The binder covers a patch of two short helical stretches and the loops that follow them, where acidic and polar side chains lie beside small nonpolar ones. This surface belongs to a DUF1488 domain-containing protein from Gammaproteobacteria, and the sequence shown may be one domain of it.

Target sequence: MNITFTGNYVINPTTFGINFEANVDGSRFVCMVSTEALQDIDPSNAQDSAEQQFIANQAAFEAIAETKIRAGATSPIAINSSDVCA

Starting minibinder, 92 residues: SEELKEVIEEVEKLAKEKPNLSHKEVIGQLGILKMRVKKVAKRSGFEEELAPKLAVVRAFQGLAIYDEKYIDEFIDALKDYAEGALELVESQ

Backbone model:
Amino acid sequence: MNITFTGNYVINPTTFGINFEANVDGSRFVCMVSTEALQDIDPSNAQDSAEQQFIANQAAFEAIAETKIRAGATSPIAINSSDVCA
Amino acid sequence: SEELKEVIEEVEKLAKEKPNLSHKEVIGQLGILKMRVKKVAKRSGFEEELAPKLAVVRAFQGLAIYDEKYIDEFIDALKDYAEGALELVESQ
């Protein structure tokens, strides 16, 4: 399984979280980060915008998405606050 | 449940010390304490039972981020959540 992250992301127009893109064996996957996950990944930055929170922690969200994809999850991949709790 | 007792003590300490802290400092410290409770709830298997209390925490965290007048409600909600988690963990 070949997983790459394209660097493309947008604000989700429904949730106002962040959607980011992965390529999984040539197929486009959408990974959806909730606003709570964006606040909870680094709570000291909870007052930052969703975009700032995502950029600062992008590698962590990509690692979570990769783990879910390798475990068999399909698009869209949901990343919620329970996923940022170890 | 030493973790949850420590969180409750730290929430109570923060409630007393917040006049000496900035808005950002209080929000950040409460957020860290929230995540400590969430971690215990997940590890102990009580996420669903504690969901109503967490929902109140999320609501007041969202308000307190933008308006300092909601910090006391955020503190109270977080303490209730931590105490609820402690009760569940200790009842096993």

All structures and effects here are computational, with each outcome decided by prediction and none by experiment.

At the start, binder helix 2 sets Lys34 and Lys38 against the target's acidic Glu36/Asp40 patch, Ile32 against Pro43, and Met35 and Lys42 against the region around Cys85. From helix 3, Arg58 reaches target Glu36, and Ile65 rests on target Ala46 and Gln47. Each trial mutates the running best, initially this starting binder.

## Trial 1: K34H, K38E

With K34H and K38E in helix 2, the modelled interface deteriorates sharply. Both lysines originally form salt bridges with target Glu36, while Lys34 also pairs with target Asp40 and Lys38 contacts target Ser81 and Cys85. The variant cannot be placed reliably. Removing positive charge and adding an acid beside an acidic patch is a likely cause, though the mutations are not tested separately.

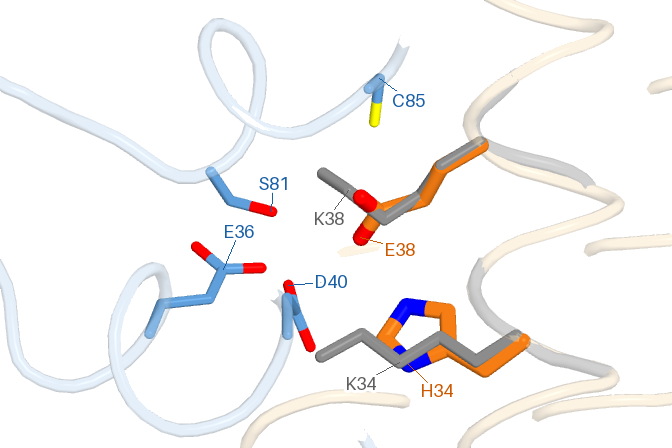
K38E and K34H laid onto the earlier pose near target Glu36, Asp40, Ser81 and Cys85, with old side chains gray, new ones orange and target residues blue. Each close-up shows one of several predicted models, with close polar atoms joined by dashes; only those that persist from model to model count as bonds in the text.

## Trial 2: M35Y, K42S, Q61L

Combining M35Y, K42S and Q61L greatly reduces predicted binding. In the running best, Met35 lies against target Asp40 and Cys85, Lys42 hydrogen-bonds to the target backbone at Ser82 and Cys85, and Gln61 has no stable partner. No dependable pose emerges for the variant. A rigid tyrosine may fit poorly where methionine can bend, and serine is probably too short to replace lysine.

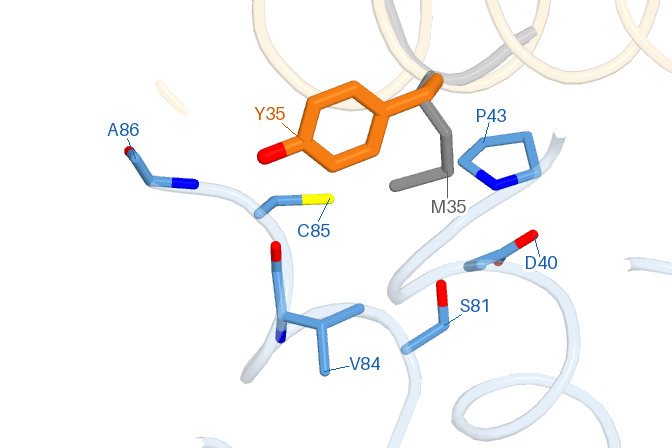
M35Y overlaid on the earlier pose, among target Asp40, Pro43, Val84 and Cys85.

## Trial 3: K24R, Q61M, I65K

The predicted effect of K24R, Q61M and I65K is strongly negative. Of the original residues, Lys24 only grazes target Ser44 and Gln47 and Gln61 makes no lasting contact, whereas Ile65 sits on target Ala46 and Gln47, its backbone hydrogen-bonded to the latter. Putting a charge at this packing site is a plausible culprit, but the variant's placement is too uncertain to tell.

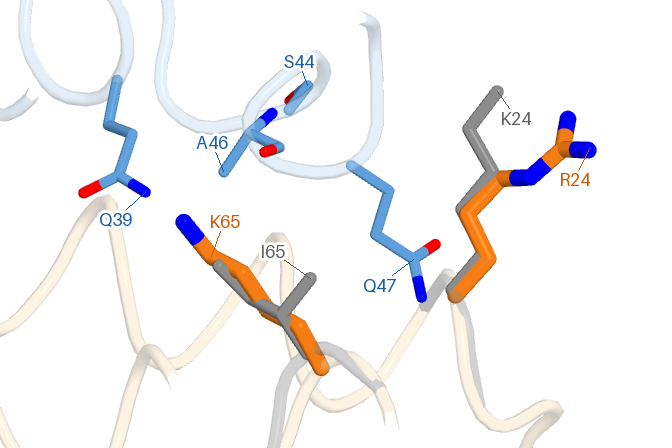
I65K and K24R on the earlier pose, with target Gln39, Ser44, Ala46 and Gln47.

## Trial 4: K42E, Q61M

The pair K42E and Q61M is predicted to impair binding severely. Binder Lys42 can donate hydrogen bonds to the backbone of target Ser82 and Cys85, which a charged glutamate cannot. That may be why the variant finds no clear position on the target, although a contribution from binder Met61 is not excluded.

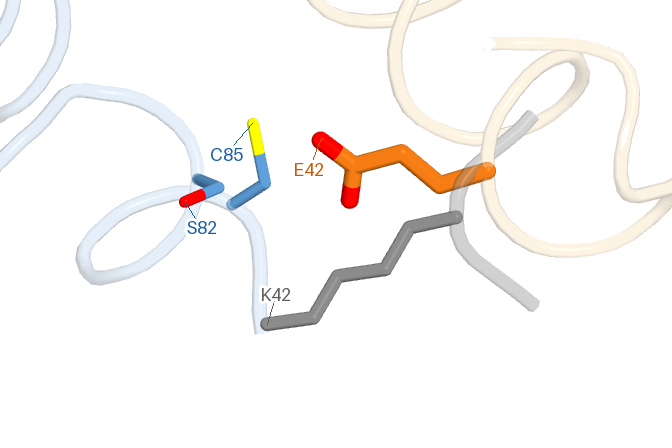
K42E beside target Ser82 and Cys85.

## Trial 5: Q61W

With Q61W alone, the modelled interface improves greatly. Where glutamine has no regular partner, tryptophan reaches from helix 3 to hydrogen-bond with target Gln39 and lie against Ala46. Its large ring, which carries a hydrogen-bond donor, seems to fill unused space. Elsewhere, binder Lys38 gains a salt bridge to target Asp40, and binder Ile65 loses its packing against target Ala46 and Gln47. This variant becomes the running best.

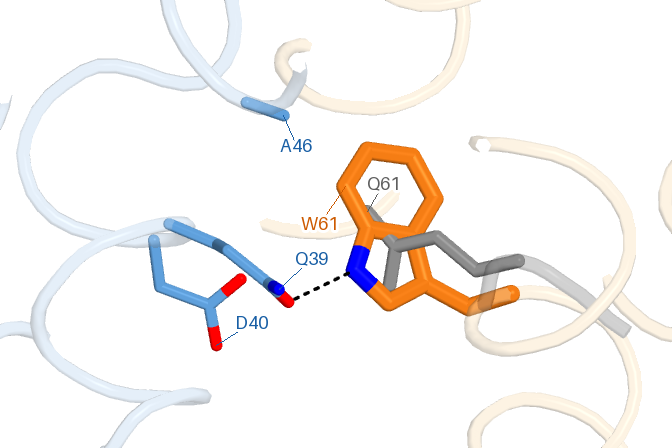
Q61W with target Gln39, Asp40 and Ala46.

## Trial 6: I27V, R58K, I65V

Predicted binding is reduced by the conservative set I27V, R58K and I65V. Binder Val27 skims target Ala46 and Gln47 as isoleucine does, and Lys58 keeps the packing and salt bridge with target Glu36. Binder Val65 even restores packing against Ala46 and Gln47 of the target. The contacts do not explain the decline.

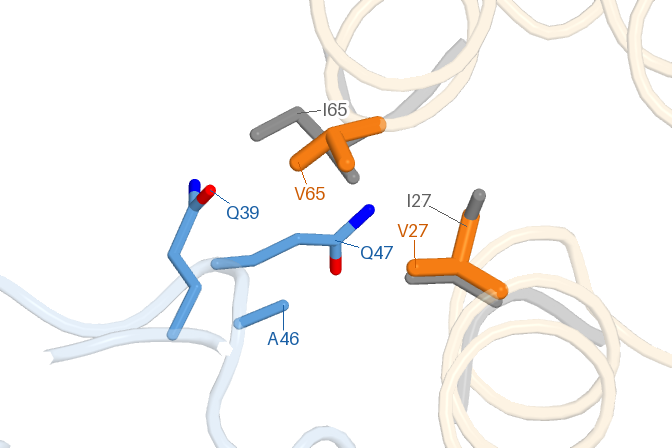
I65V and I27V near target Gln39, Ala46 and Gln47.

## Trial 7: K38L

The single mutation K38L has a large negative predicted effect. In the running best, Lys38 forms salt bridges with target Glu36 and Asp40, hydrogen-bonds to Ser81 and leans on Cys85. Leucine keeps only a faint touch on the last two. In this design, the lysine's charge appears to be an important link to the acidic patch.

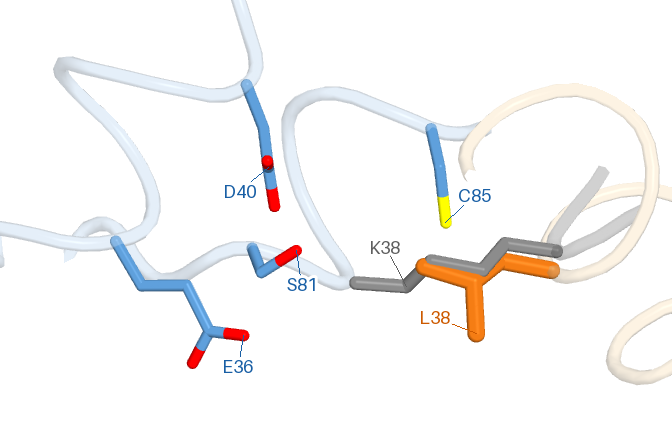
K38L among target Glu36, Asp40, Ser81 and Cys85.

## Trial 8: G28I

The modelled interface deteriorates with G28I in helix 2. Glycine only brushes target Pro43 and Ser44, while isoleucine presses against Ser44, and binder Ile27 gains packing on target Gln47. The added contact brings no benefit, perhaps because the helix sits best against this loop with no side chain in between.

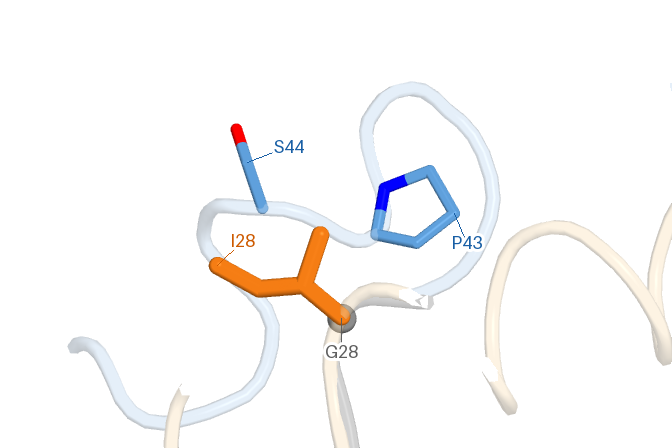
G28I facing target Pro43 and Ser44.

## Trial 9: I32K, W61R, G62E

Together, I32K, W61R and G62E are predicted to improve binding, and all three are carried forward. Binder Lys32 retains isoleucine's packing against target Pro43. Arg61 gives up tryptophan's contact with target Ala46, but keeps a hydrogen bond to Gln39, packs against that residue and adds a salt bridge to Asp40. Binder Glu62 also hydrogen-bonds to target Gln39, where glycine offers no stable contact.

On helix 2, Lys34 picks up a salt bridge to target Glu36 and Ile27 settles against target Gln47. Lys38 loses its salt bridges and trades its hydrogen bond to target Ser81 for packing. The new polar network from helix 3 plausibly drives the gain, but no mutation can be credited alone.

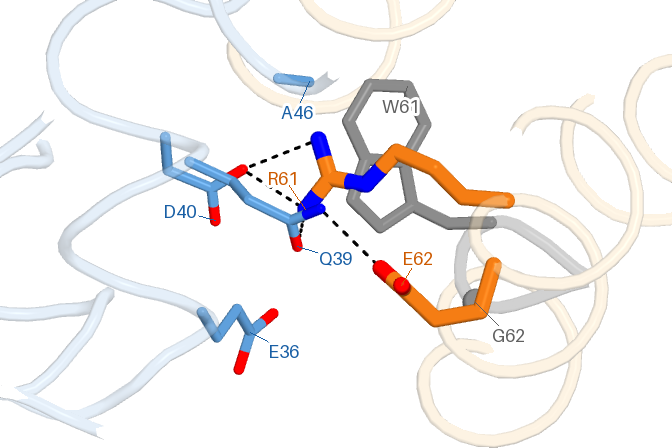
W61R and G62E with target Glu36, Gln39, Asp40 and Ala46.

## Trial 10: G28S, L54D

For G28S with L54D, the predicted effect is negative. Binder Ser28 turns glycine's light touch on target Ser44 into packing, as isoleucine does in trial 8. On helix 3, Leu54 scarcely meets target Glu36, and aspartate places a like charge close to it. Repulsion there, crowding at the loop, or both could be responsible.

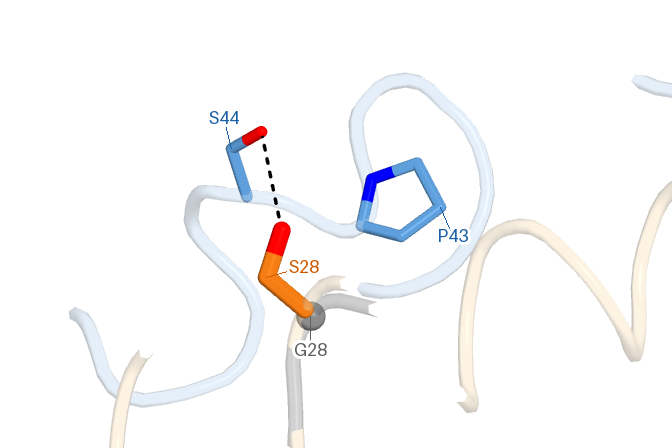
G28S next to target Pro43 and Ser44.

## Trial 11: K38L, R58N

Predicted binding is improved by K38L with R58N, and both join the running best. Leu38 packs against target Ser81 and Cys85, which is all that Lys38 does by this stage. Asn58 stays against target Glu36 without arginine's salt bridge. Binder Lys34 also loses its bridge to that glutamate, and Ile27 its packing on target Gln47.

The contrast with trial 7 suggests that context matters. There, leucine displaces a lysine engaged in salt bridges, whereas here binder Arg61 pairs with target Asp40 and the lysine only packs, a job suited to a nonpolar side chain. The share due to R58N is unknown.

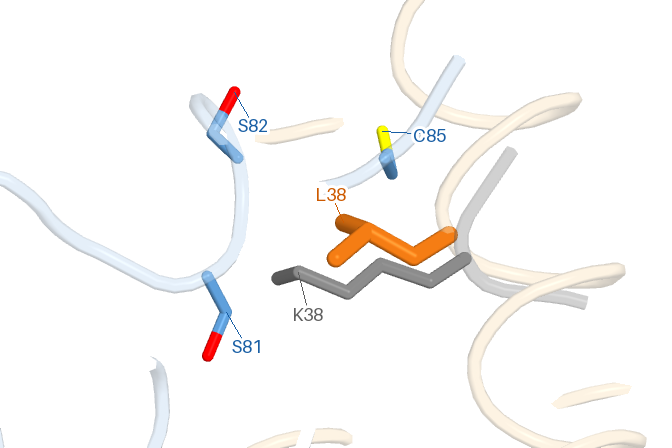
K38L against target Ser81, Ser82 and Cys85.

## Trial 12: I65H

On its own, I65H makes the modelled interface deteriorate steeply. Binder Ile65 covers target Ala46 and Gln47 in the running best, and with histidine the complex has no trustworthy arrangement. A flat, polar ring is apparently a poor substitute for a branched aliphatic side chain against this loop.

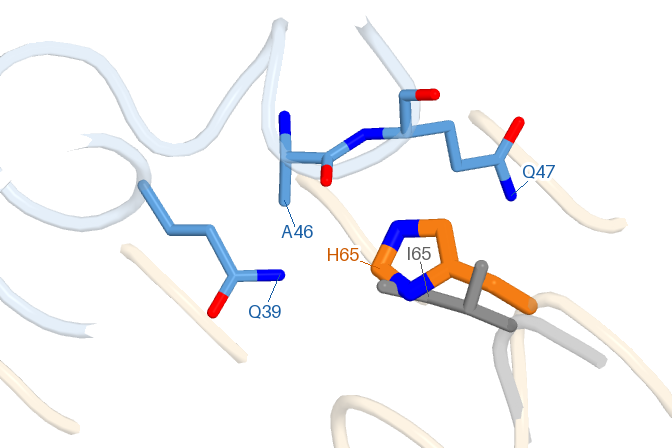
I65H superimposed on the earlier pose, near target Gln39, Ala46 and Gln47.

## Trial 13: H23G, I65Y

H23G and I65Y are predicted to impair binding heavily. Tyr65 still lies on target Ala46 and Gln47, but Gly23 loses histidine's marginal contact with Gln47, and binder Asn58 comes away from target Glu36. The bulky ring may shift helix 3, and glycine may loosen helix 2; these effects cannot be separated.

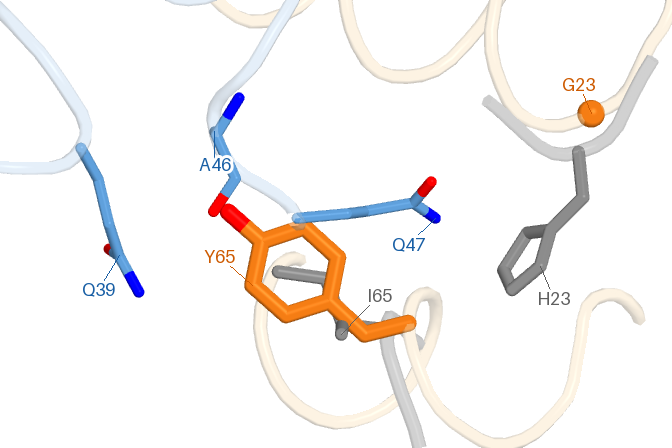
I65Y and H23G with target Gln39, Ala46 and Gln47.

## Trial 14: G28W, L38I, E47Y

With G28W, L38I and E47Y, predicted binding is much reduced. Beforehand, Gly28 sits close to target Pro43 and Ser44, Leu38 rests on target Ser81 and Cys85, and binder Glu47 hydrogen-bonds to target Ser82. The variant has no well-defined pose. Crowding by tryptophan would fit the other trials at position 28, though altered branching at 38 or loss of the glutamate could also matter.

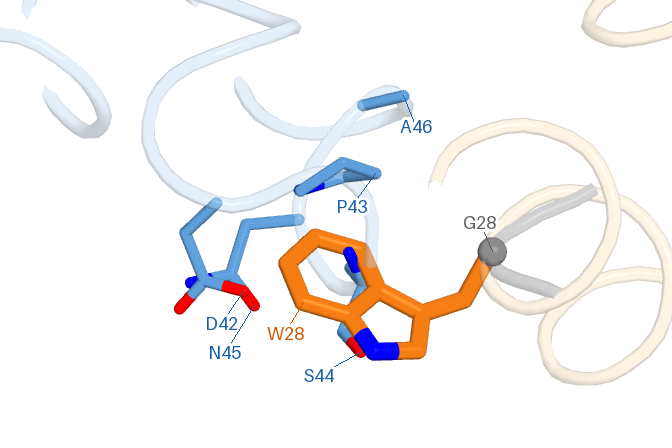
G28W laid onto the earlier pose, along the target stretch from Asp42 to Ala46.

## Trial 15: K39R

K39R leaves predicted binding essentially unchanged. On helix 2, lysine packs against target Ala86, and arginine against the neighboring Cys85. One long, positive side chain seems to serve about as well as the other here, and the running best keeps Lys39.

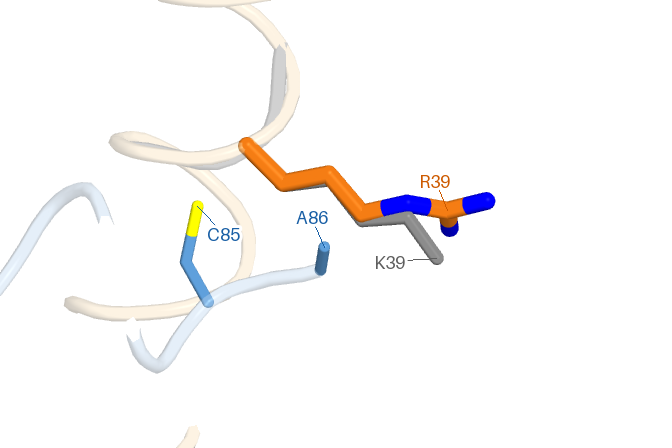
K39R by target Cys85 and Ala86.

## Trial 16: K32R, L38V, R61L

K32R, L38V and R61L have a strongly negative predicted effect. In the running best, Lys32 lies on target Pro43 and hydrogen-bonds to Ser44, Leu38 meets target Ser81 and Cys85, and Arg61 engages target Gln39 and Asp40. The new contacts cannot be read with confidence. Leucine is unable to reproduce arginine's polar bonds and valine has less reach than leucine, so either change may contribute, as may K32R.

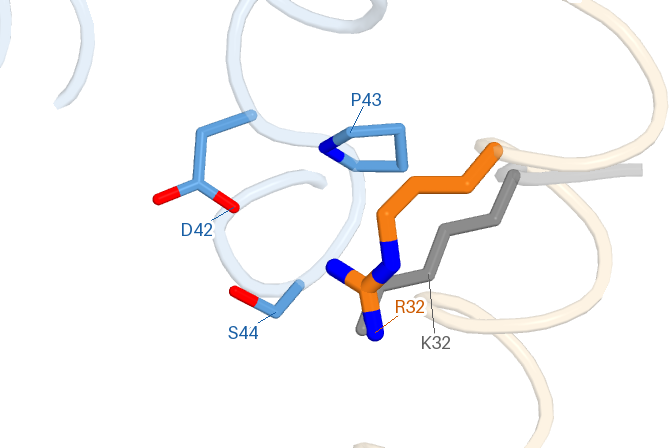
K32R near target Asp42, Pro43 and Ser44.

## Trial 17: L38F, R61L, E62Y

The modelled interface deteriorates greatly under L38F, R61L and E62Y. Phe38 extends leucine's packing to target Ser82, but Leu61 hardly reaches target Gln39 and has no salt bridge to Asp40. Tyr62 hydrogen-bonds to target Glu36 in place of Gln39. Binder His23 and the Ile65 backbone gain hydrogen bonds to target Gln47, while Met35 and Asn58 lose their packing on target Val84 and Glu36, respectively. Dismantling the network around target Gln39 and Asp40 probably outweighs the additions.

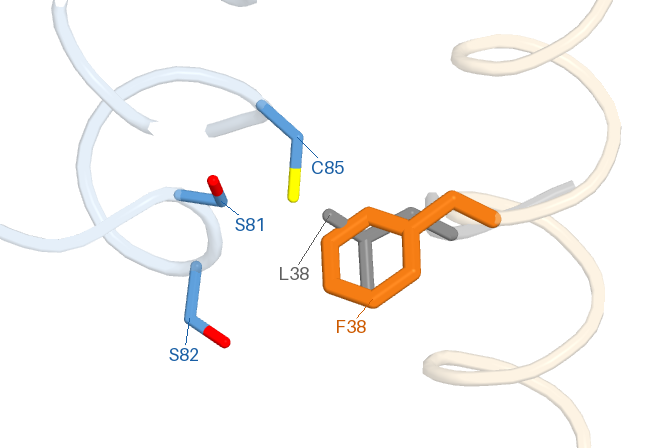
L38F with target Ser81, Ser82 and Cys85.

## The overall best

The best design is the one from trial 11, which differs from the start by I32K, K38L, R58N, Q61R and G62E. Its predicted binding is greatly improved over the start, and its interface is modelled with confidence.

Final sequence: SEELKEVIEEVEKLAKEKPNLSHKEVIGQLGKLKMRVLKVAKRSGFEEELAPKLAVVNAFRELAIYDEKYIDEFIDALKDYAEGALELVESQ

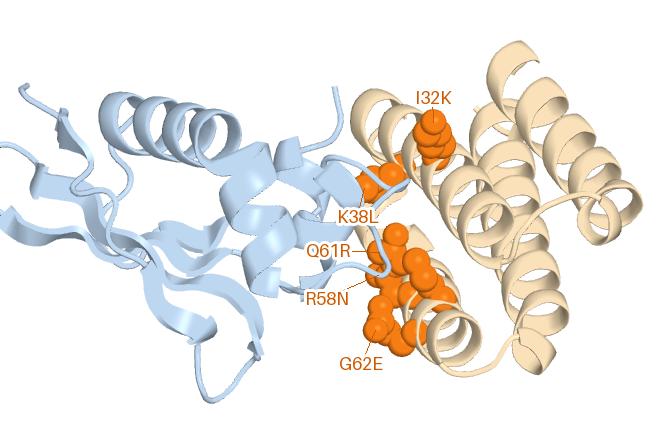
The whole final complex, with the target pale blue, the binder pale orange and side chains that differ from the start as orange spheres.

## What this target wants from a binder

The predictions favor a long hydrogen-bond donor at binder position 61, reaching target Gln39. Tryptophan gives the only gain traced to a single mutation, while the best design uses arginine, supported by Glu62. Target Asp40 is met by positive charge from binder Arg61 and Lys34. At position 38, lysine is favored while it makes salt bridges, and leucine is accepted, alongside Asn58, once the role is packing against target Ser81 and Cys85.

Around this center, the favored binder keeps flexible Met35 against target Asp40, Val84 and Cys85, with Lys42 and Glu47 as hydrogen-bond partners for target Ser82, although none of these is tested alone. Along the target loop from Pro43 to Gln47, it presents Lys32, an aliphatic Ile65 and the minimal Gly28. Binder position 39 takes lysine or arginine.

The predictions argue against rings at 65 and added side chains at 28. On the evidence of combined mutations, they also disfavor leucine at 61, acidic residues at 38, 42 or 54, and lysine at 65. Extra contact alone does not reliably improve the modelled interface, so a substitution is best judged by what the existing residue does in the current design.